The target is a hemerythrin HHE cation binding domain-containing protein from Sphingomonas palmae, possibly one domain of it: MHDDHDRVHSLVAALRDQLGSDGPACAVTFARLRWSLTSDLLRHMALERLLLSRLQNTRDLRERCDQDERTFREHVARWPACAMQTRWHEYRSEFTAVLRLIEARLQFEQARRLTAAAPVGEVQRRSA

The starting binder is a nanobody of 112 residues: EVQLVESGGGLVQAGGSLRLSCVASGITVEEEFMAWYRQPPGNERDWVATIVDDSTSYADSVKGRFTVSRDNAKNTLYLQMNSLEPEDTATYYCWDHRYDIWGQGTLVTVSS

Modelled complex:
């Protein structure tokens, strides 16, 4: 259940390590990691939206999910490589904020899942 | 090798319509994050529309007038442009996020 979160967290950490003061540490690695993040995150958010659509009283959660996804998609579209190369410091500042938004989203989802999934009378990880 | 080739540009009067095509090779458009951009004469390249999976988004200046779509069997991305205005005059480019590649562009001129 947490494999998507662990994978996205690892990608975020690796991308942070690539953000040098004057460019990515390795352009090829950075491009690969950016695509991996885009692919994994958008798939994750589509699944989250689907799950929320099957539940009642999730309008605020769905709107937040849609807003976070729009922010990410707009960031990607704003920064093809030529823009990034020309305006690296602006890109780096914006991407750092986007990575924080992704982490906050994952933490929020994790907290919600633990509250919903941890019934008092049954704990699968405890041994007798 | 990944290639994108735009076509369908031309001269059209204000209020008219055009459909631009972007034929892709070396990638499968269904699996990609792709976008249309435009570069007005003497200006910077501006984002127009994005498509990934079944989700689309549009710049405010084109919402309700432009529609991005694709035909997976033809491996082609489309931009349907309706209610064209002189301010839509630009060279239009398709772009792929994964490989960070552009087509060569197709010129759209909207006359009053």
């Amino acid at each position: 259940m947490h494999d998507d979160h662990d994978r996205v967290h690892s990608l975020v950490a690796a991308l942070r390590d690539q953000l040098g003061s004057d460019g990515p540490a390795c352009a090829v690695t950075f491009a690969r990691l950016r695509w991996s993040l885009t692919s994994d995150l958008l798939r994750h958010m589509a699944l989250e939206r689907l799950l929320l659509s099957r539940l009642q009283n999730t309008r605020d959660l769905r709107e937040r999910c849609d807003q976070d996804e729009r922010t990410f998609r707009e960031h990607v579209a704003r920064w093809p490589a030529c823009a990034m190369q020309t305006r690296w410091h602006e890109y780096r500042s914006e991407f750092t904020a986007v990575l924080r938004l992704i982490e906050a989203r994952l933490q929020f989802e994790q907290a919600r899942r633990l509250t919903a999934a941890a019934p008092v009378g049954e704990v699968q990880r405890r041994s007798a | 090798e990944v290639q994108l080739v735009e076509s369908g540009g031309g001269l059209v009067q204000a209020g008219g319509s055009l459909r631009l095509s972007c034929v892709a090779s070396g990638i499968t458009v269904e699996e990609e994050f792709m976008a249309w951009y435009r570069q007005p004469p003497g200006n910077e390249r501006d984002w127009v529309a994005t498509i990934v999976d079944d989700s689309t988004s549009y710049a405010d200046s084109v919402k309700g007038r432009f529609t991005v779509s694709r035909d997976n069997a033809k491996n082609t991305l489309y931009l349907q442009m309706n209610s064209l205005e002189p301010e839509d005059t630009a060279t239009y480019y398709c772009w792929d996020h994964r490989y960070d590649i552009w087509g060569q562009g197709t010129l759209v001129t909207v006359s009053s």

The site is mostly helical, spanning target residues Arg34 to Arg43 and Glu69 to Cys82, with Pro80 in a loop. The nanobody, numbered sequentially rather than by an antibody scheme, meets it with all three CDR loops and with framework residues Tyr37, Trp47 and Trp102. Every structure and every effect on binding described here is computed, not measured. Each mutant carries edits to the nanobody and is compared with the reference, the best design up to that point.

The first mutant combines Val52 to Tyr, Ser57 to Thr and His97 to Lys, and predicted affinity falls sharply. No reliable complex is modelled. In the reference, His97 of CDR3 lies against the target's Trp35, Thr38 and Val76 and hydrogen-bonds to Thr38. A flexible, charged lysine may replace that ring poorly, though the two CDR2 edits could also contribute.

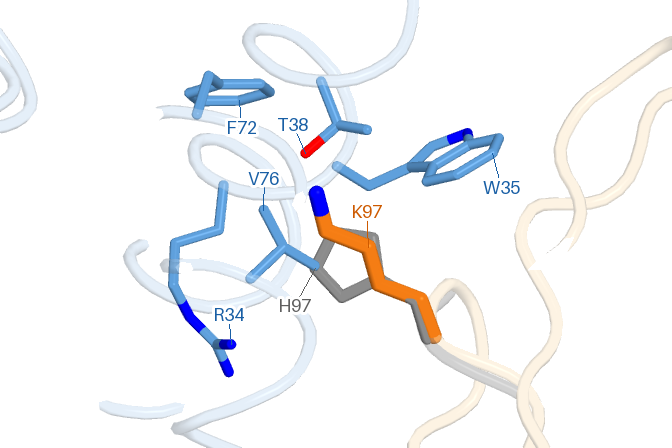
His97 to Lys, overlaid on the reference pose near target Trp35, Thr38 and Val76, with the old side chain gray, the new one orange and target residues blue. The close-ups each come from a single predicted structure, whose polar contacts are dashed; the description keeps to bonds found in a majority of the models.

With Ser57 to Ala, Arg98 to Ile and Asp100 to Tyr, predicted affinity falls steeply, and the binder's placement is uncertain. The original Arg98 rests on target Trp35, while Asp100 hydrogen-bonds to the backbone of target Ala81. Removing both CDR3 charges may unsettle this edge of the interface.

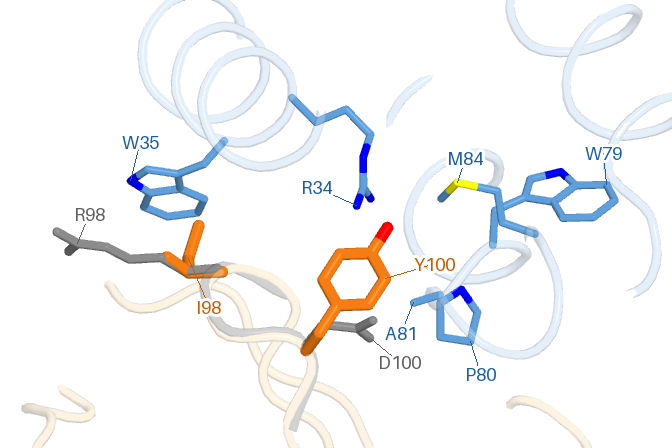
Asp100 to Tyr and Arg98 to Ile, overlaid on the reference pose near target Arg34, Trp35 and Ala81.

Trp95 to Val, Arg98 to Tyr and Asp100 to Val together make predicted affinity fall. No dependable pose emerges. Valine offers much less surface than Trp95 for covering target Pro80, and a valine side chain at 100 cannot form hydrogen bonds, but these possible costs cannot be separated.

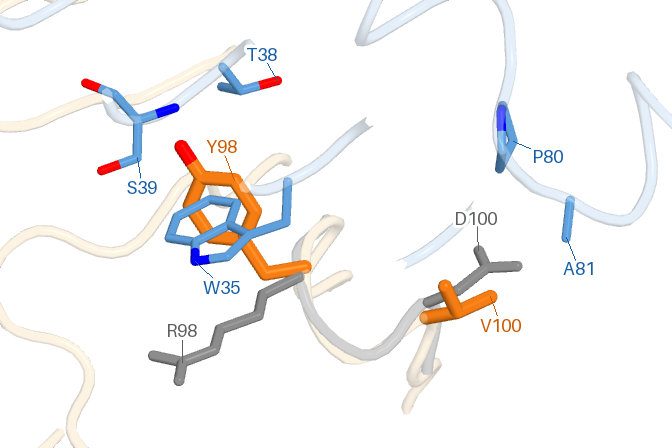
Asp100 to Val and Arg98 to Tyr, overlaid on the reference pose near target Trp35, Pro80 and Ala81.

Asp100 to Glu is made alone, and predicted affinity rises. Glutamate keeps the hydrogen bond and packing with target Ala81, and adds a salt bridge to target Arg34 and contact with Pro80. One extra methylene apparently brings the same charge within reach of a partner. This mutant becomes the reference.

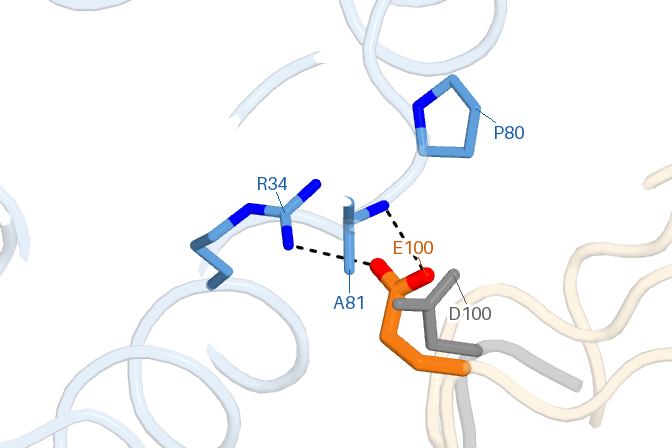
Asp100 to Glu beside target Arg34, Pro80 and Ala81.

For Val52 to Tyr, Ser57 to Thr and Arg98 to Gln, predicted affinity rises. Tyr52 keeps valine's contact with target Leu42, Thr57 settles against target Arg73, which serine only grazed, and Gln98 adds a hydrogen bond to its packing on target Trp35. Binder Ser55 gives up its hydrogen bond to Arg73. The gain belongs to the group, and all three edits are kept. Since the CDR2 pair is tolerated here, Lys97 becomes the likelier cause of the first mutant's loss.

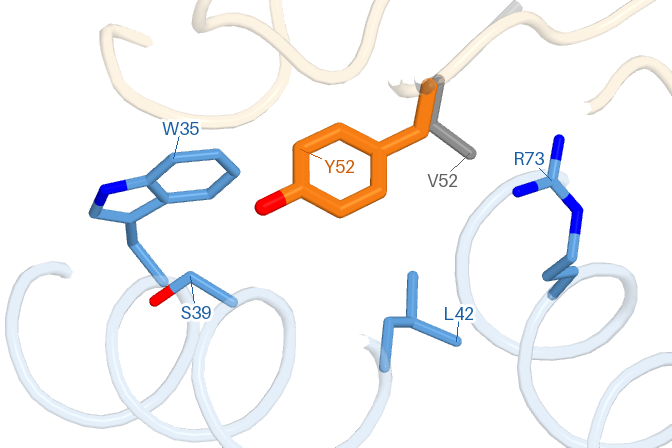
Val52 to Tyr among target Trp35, Ser39, Leu42 and Arg73.

Glu31 to Leu, in CDR1, makes predicted affinity fall sharply. Glutamate only brushes target Trp35, and leucine finds no stable partner. Elsewhere, binder His97 loses a contact with target Arg34, and Gln98 loses its hydrogen bond to Trp35. The effect may therefore be indirect, through a shift of CDR3.

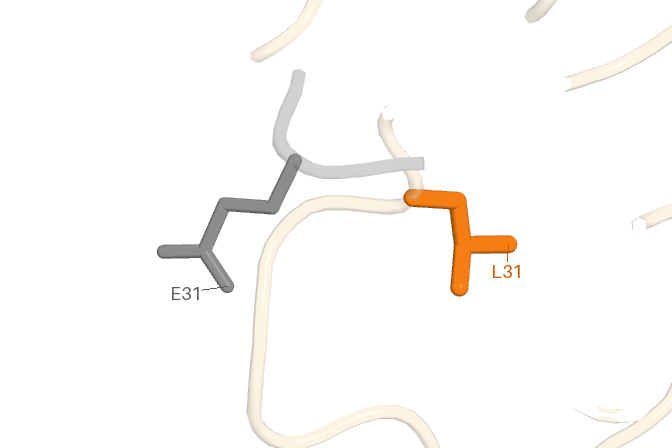
Glu31 to Leu, with the earlier binder overlaid on the new pose and no target residue near enough to show.

When Phe33 to Trp, Ser55 to Gln and His97 to Trp come together, predicted affinity falls a long way. The complex is no longer modelled with confidence. Phe33 of CDR1 sits among target Trp35, Thr38, Leu42, Arg73 and Val76, sharing several of these with His97. Two larger rings may crowd that space, although an effect of Gln55 cannot be excluded.

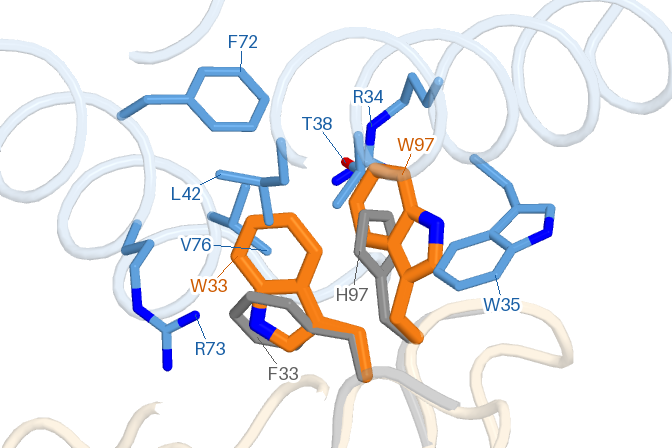
Phe33 to Trp and His97 to Trp, overlaid on the reference pose near target Trp35, Thr38, Leu42 and Val76.

After Tyr52 to Pro, predicted affinity falls. Proline touches target Arg73 instead of Leu42, and binder Ser55 takes over from Thr57 in packing against Arg73. CDR2 seems to shift, giving up a hydrophobic contact that both valine and tyrosine provide.

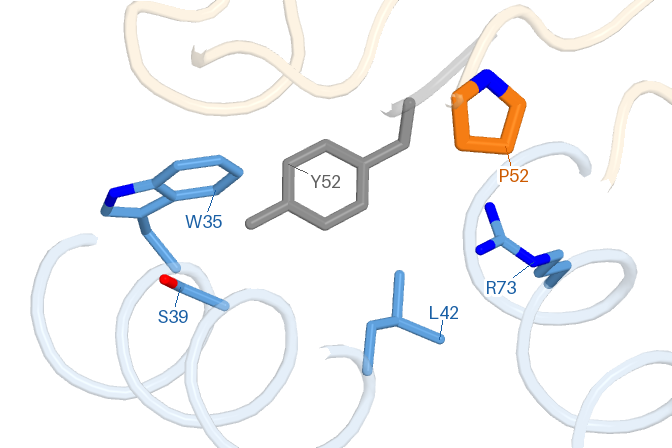
Tyr52 to Pro near target Leu42 and Arg73.

Tyr52 to Arg makes predicted affinity fall steeply, leaving no trustworthy pose. A positive charge plausibly suits neither the nonpolar target Leu42, on which tyrosine rests, nor the nearby target Arg73.

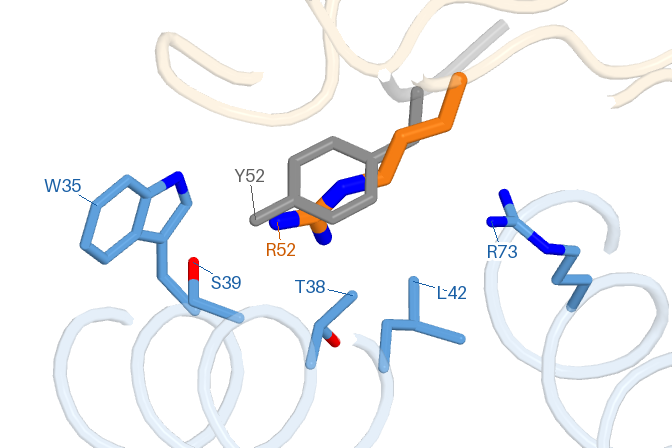
Tyr52 to Arg near target Ser39, Leu42 and Arg73.

Predicted affinity falls sharply with Phe33 to Leu. The binder's position is unresolved. Leucine is hydrophobic too, so this single edit suggests that the size and flat face of phenylalanine matter for bridging target Thr38 and Leu42 on one side and Val76 on the other.

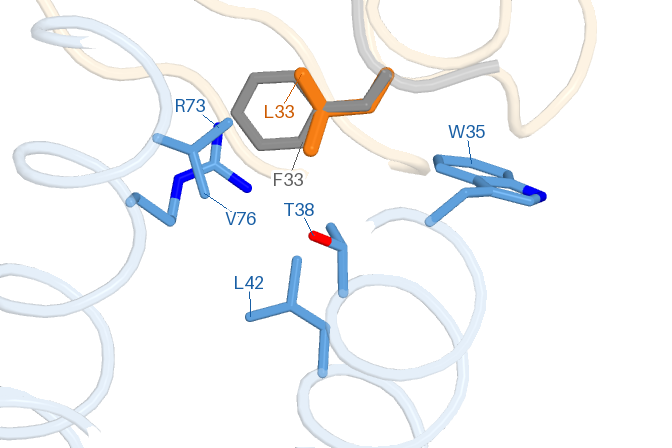
Phe33 to Leu, overlaid on the reference pose among target Trp35, Thr38, Leu42, Arg73 and Val76.

A mutant with Tyr52 to Val, Ser55 to Phe and Glu100 to Asp shows a large fall in predicted affinity. It yields no convincing complex. Two edits restore starting residues, including the aspartate that made no salt bridge to target Arg34. The third puts a bulky ring where serine lightly touches target Glu69 and Arg73.

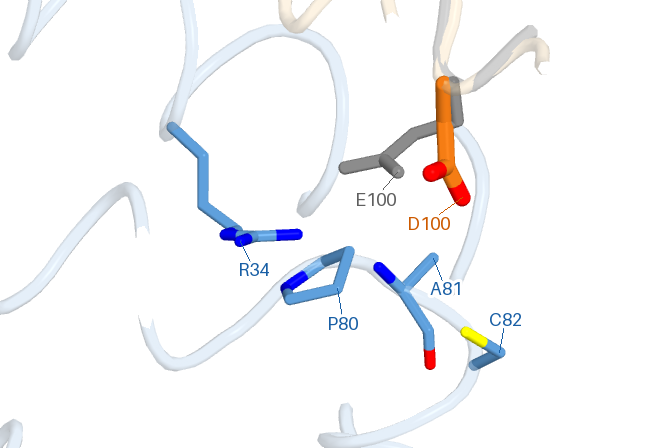
Glu100 to Asp, overlaid on the reference pose near target Arg34, Pro80 and Ala81.

Val29 to Ile leaves predicted affinity about level. Neither side chain at this CDR1 position holds a lasting contact with the target, and the reference stands.

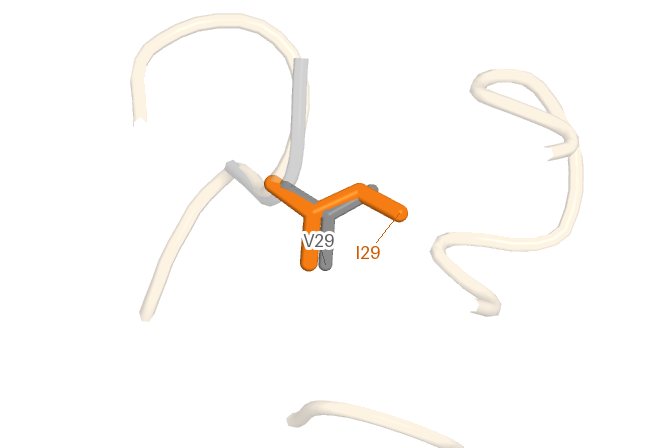
Val29 to Ile, with no target residue near enough to show.

With Glu32 to Tyr, Thr56 to Lys and Glu100 to Asp, predicted affinity falls heavily. No pose is well supported. Glu32 only skims target Trp35 and Thr56 has no regular partner, so the clearest suspect is the shortened acid facing target Arg34. The other edits could still affect loop shape or charge.

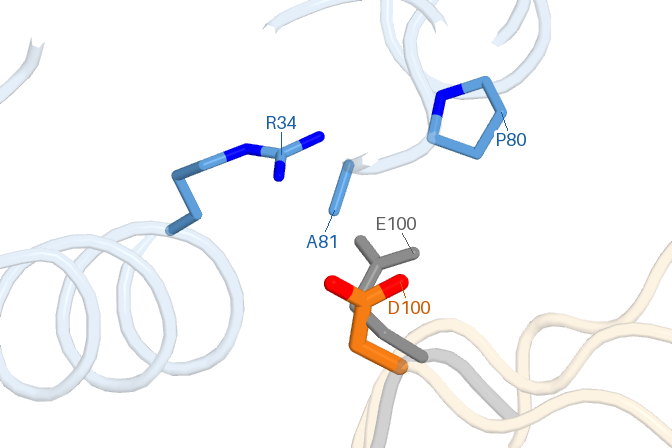
Glu100 to Asp near target Arg34, Pro80 and Ala81.

Ser55 to Asp, Gln98 to Tyr and Glu100 to Met bring a steep fall in predicted affinity. The modelled placement is unreliable. Methionine cannot form the salt bridge to target Arg34, tyrosine may not reproduce glutamine's hydrogen bond to target Trp35, and aspartate puts negative charge near target Glu69. Any of these could contribute.

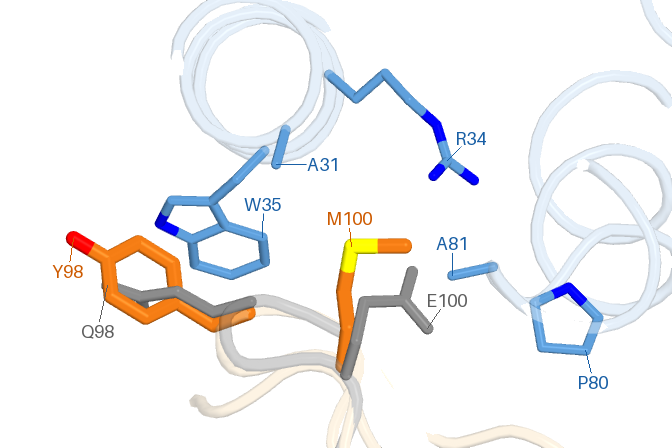
Glu100 to Met and Gln98 to Tyr, overlaid on the reference pose near target Arg34, Trp35 and Ala81.

Thr28 to Asp, Val29 to Ile and Glu31 to Leu are combined in CDR1, and predicted affinity rises. The contacts of these residues do not explain it: 28 and 29 have no steady partner, and Leu31 grazes target Trp35 much as glutamate did. Leu31 alone was costly and Ile29 alone neutral, so context matters. Perhaps Asp28 makes up for the loop's lost negative charge. All three edits enter the reference.

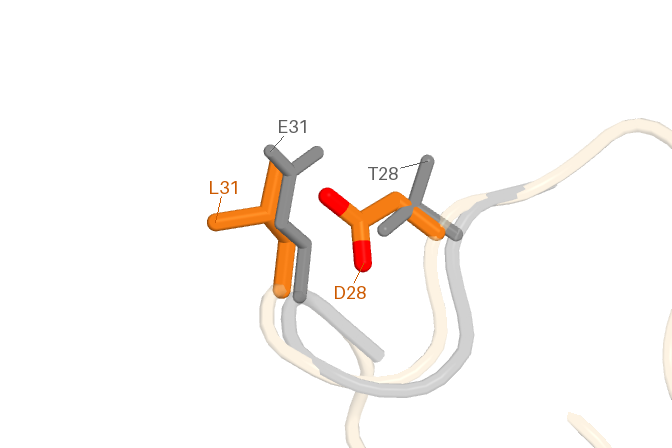
Glu31 to Leu and Thr28 to Asp, with no target residue near enough to show.

Ser55 to Trp makes predicted affinity fall sharply. In the current reference, serine hydrogen-bonds to target Glu69. Tryptophan trades that bond for packing against target Arg49 and Arg73, which apparently does not compensate at this charged rim.

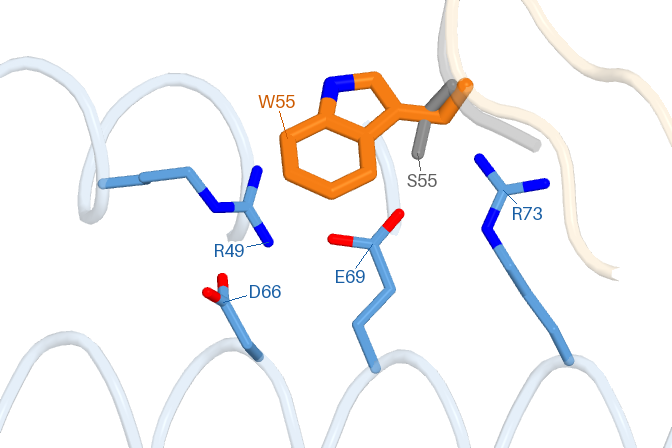
Ser55 to Trp among target Arg49, Asp66, Glu69 and Arg73.

The best design carries Thr28 to Asp, Val29 to Ile, Glu31 to Leu, Val52 to Tyr, Ser57 to Thr, Arg98 to Gln and Asp100 to Glu. Its interface is modelled confidently, and its predicted affinity is far above that of the start: EVQLVESGGGLVQAGGSLRLSCVASGIDIELEFMAWYRQPPGNERDWVATIYDDSTTYADSVKGRFTVSRDNAKNTLYLQMNSLEPEDTATYYCWDHQYEIWGQGTLVTVSS

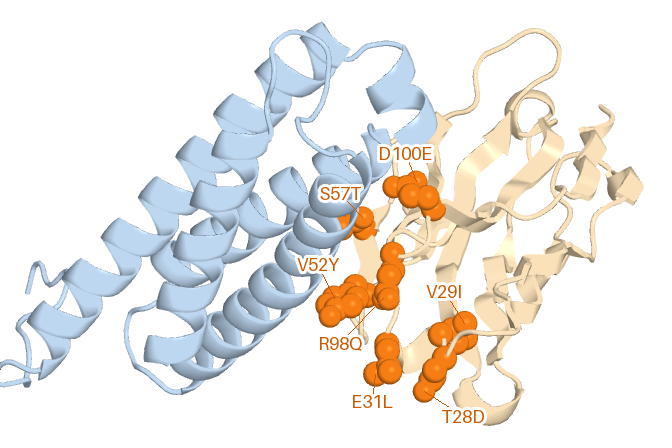
The whole final complex, with the target pale blue, the binder pale orange and side chains that differ from the start as orange spheres.

Against this target, the predictions favor a center of closely fitted rings. Binder Phe33 and His97 cover target Trp35, Thr38 and Val76, with His97 hydrogen-bonding to Thr38. Position 52 suits an uncharged side chain that reaches target Leu42, and the final tyrosine also touches Ser39 and makes a backbone hydrogen bond with Arg73. Binder Trp95 and Trp102 rest on target Pro80, while Tyr37 and Trp47 hold target Ala77, though none of these four is tested alone.

Around that center, the predictions favor polar groups of matching length: glutamate at 100 for target Arg34 and the Ala81 backbone, and a small serine at 55 for target Glu69. Glutamine at 98 against target Trp35 and threonine at 57 against target Arg73 are supported only as part of a group. The predictions argue against leucine at 33, proline or arginine at 52, tryptophan at 55, shortening the acid at 100, and introducing Leu31 without its accompanying CDR1 edits.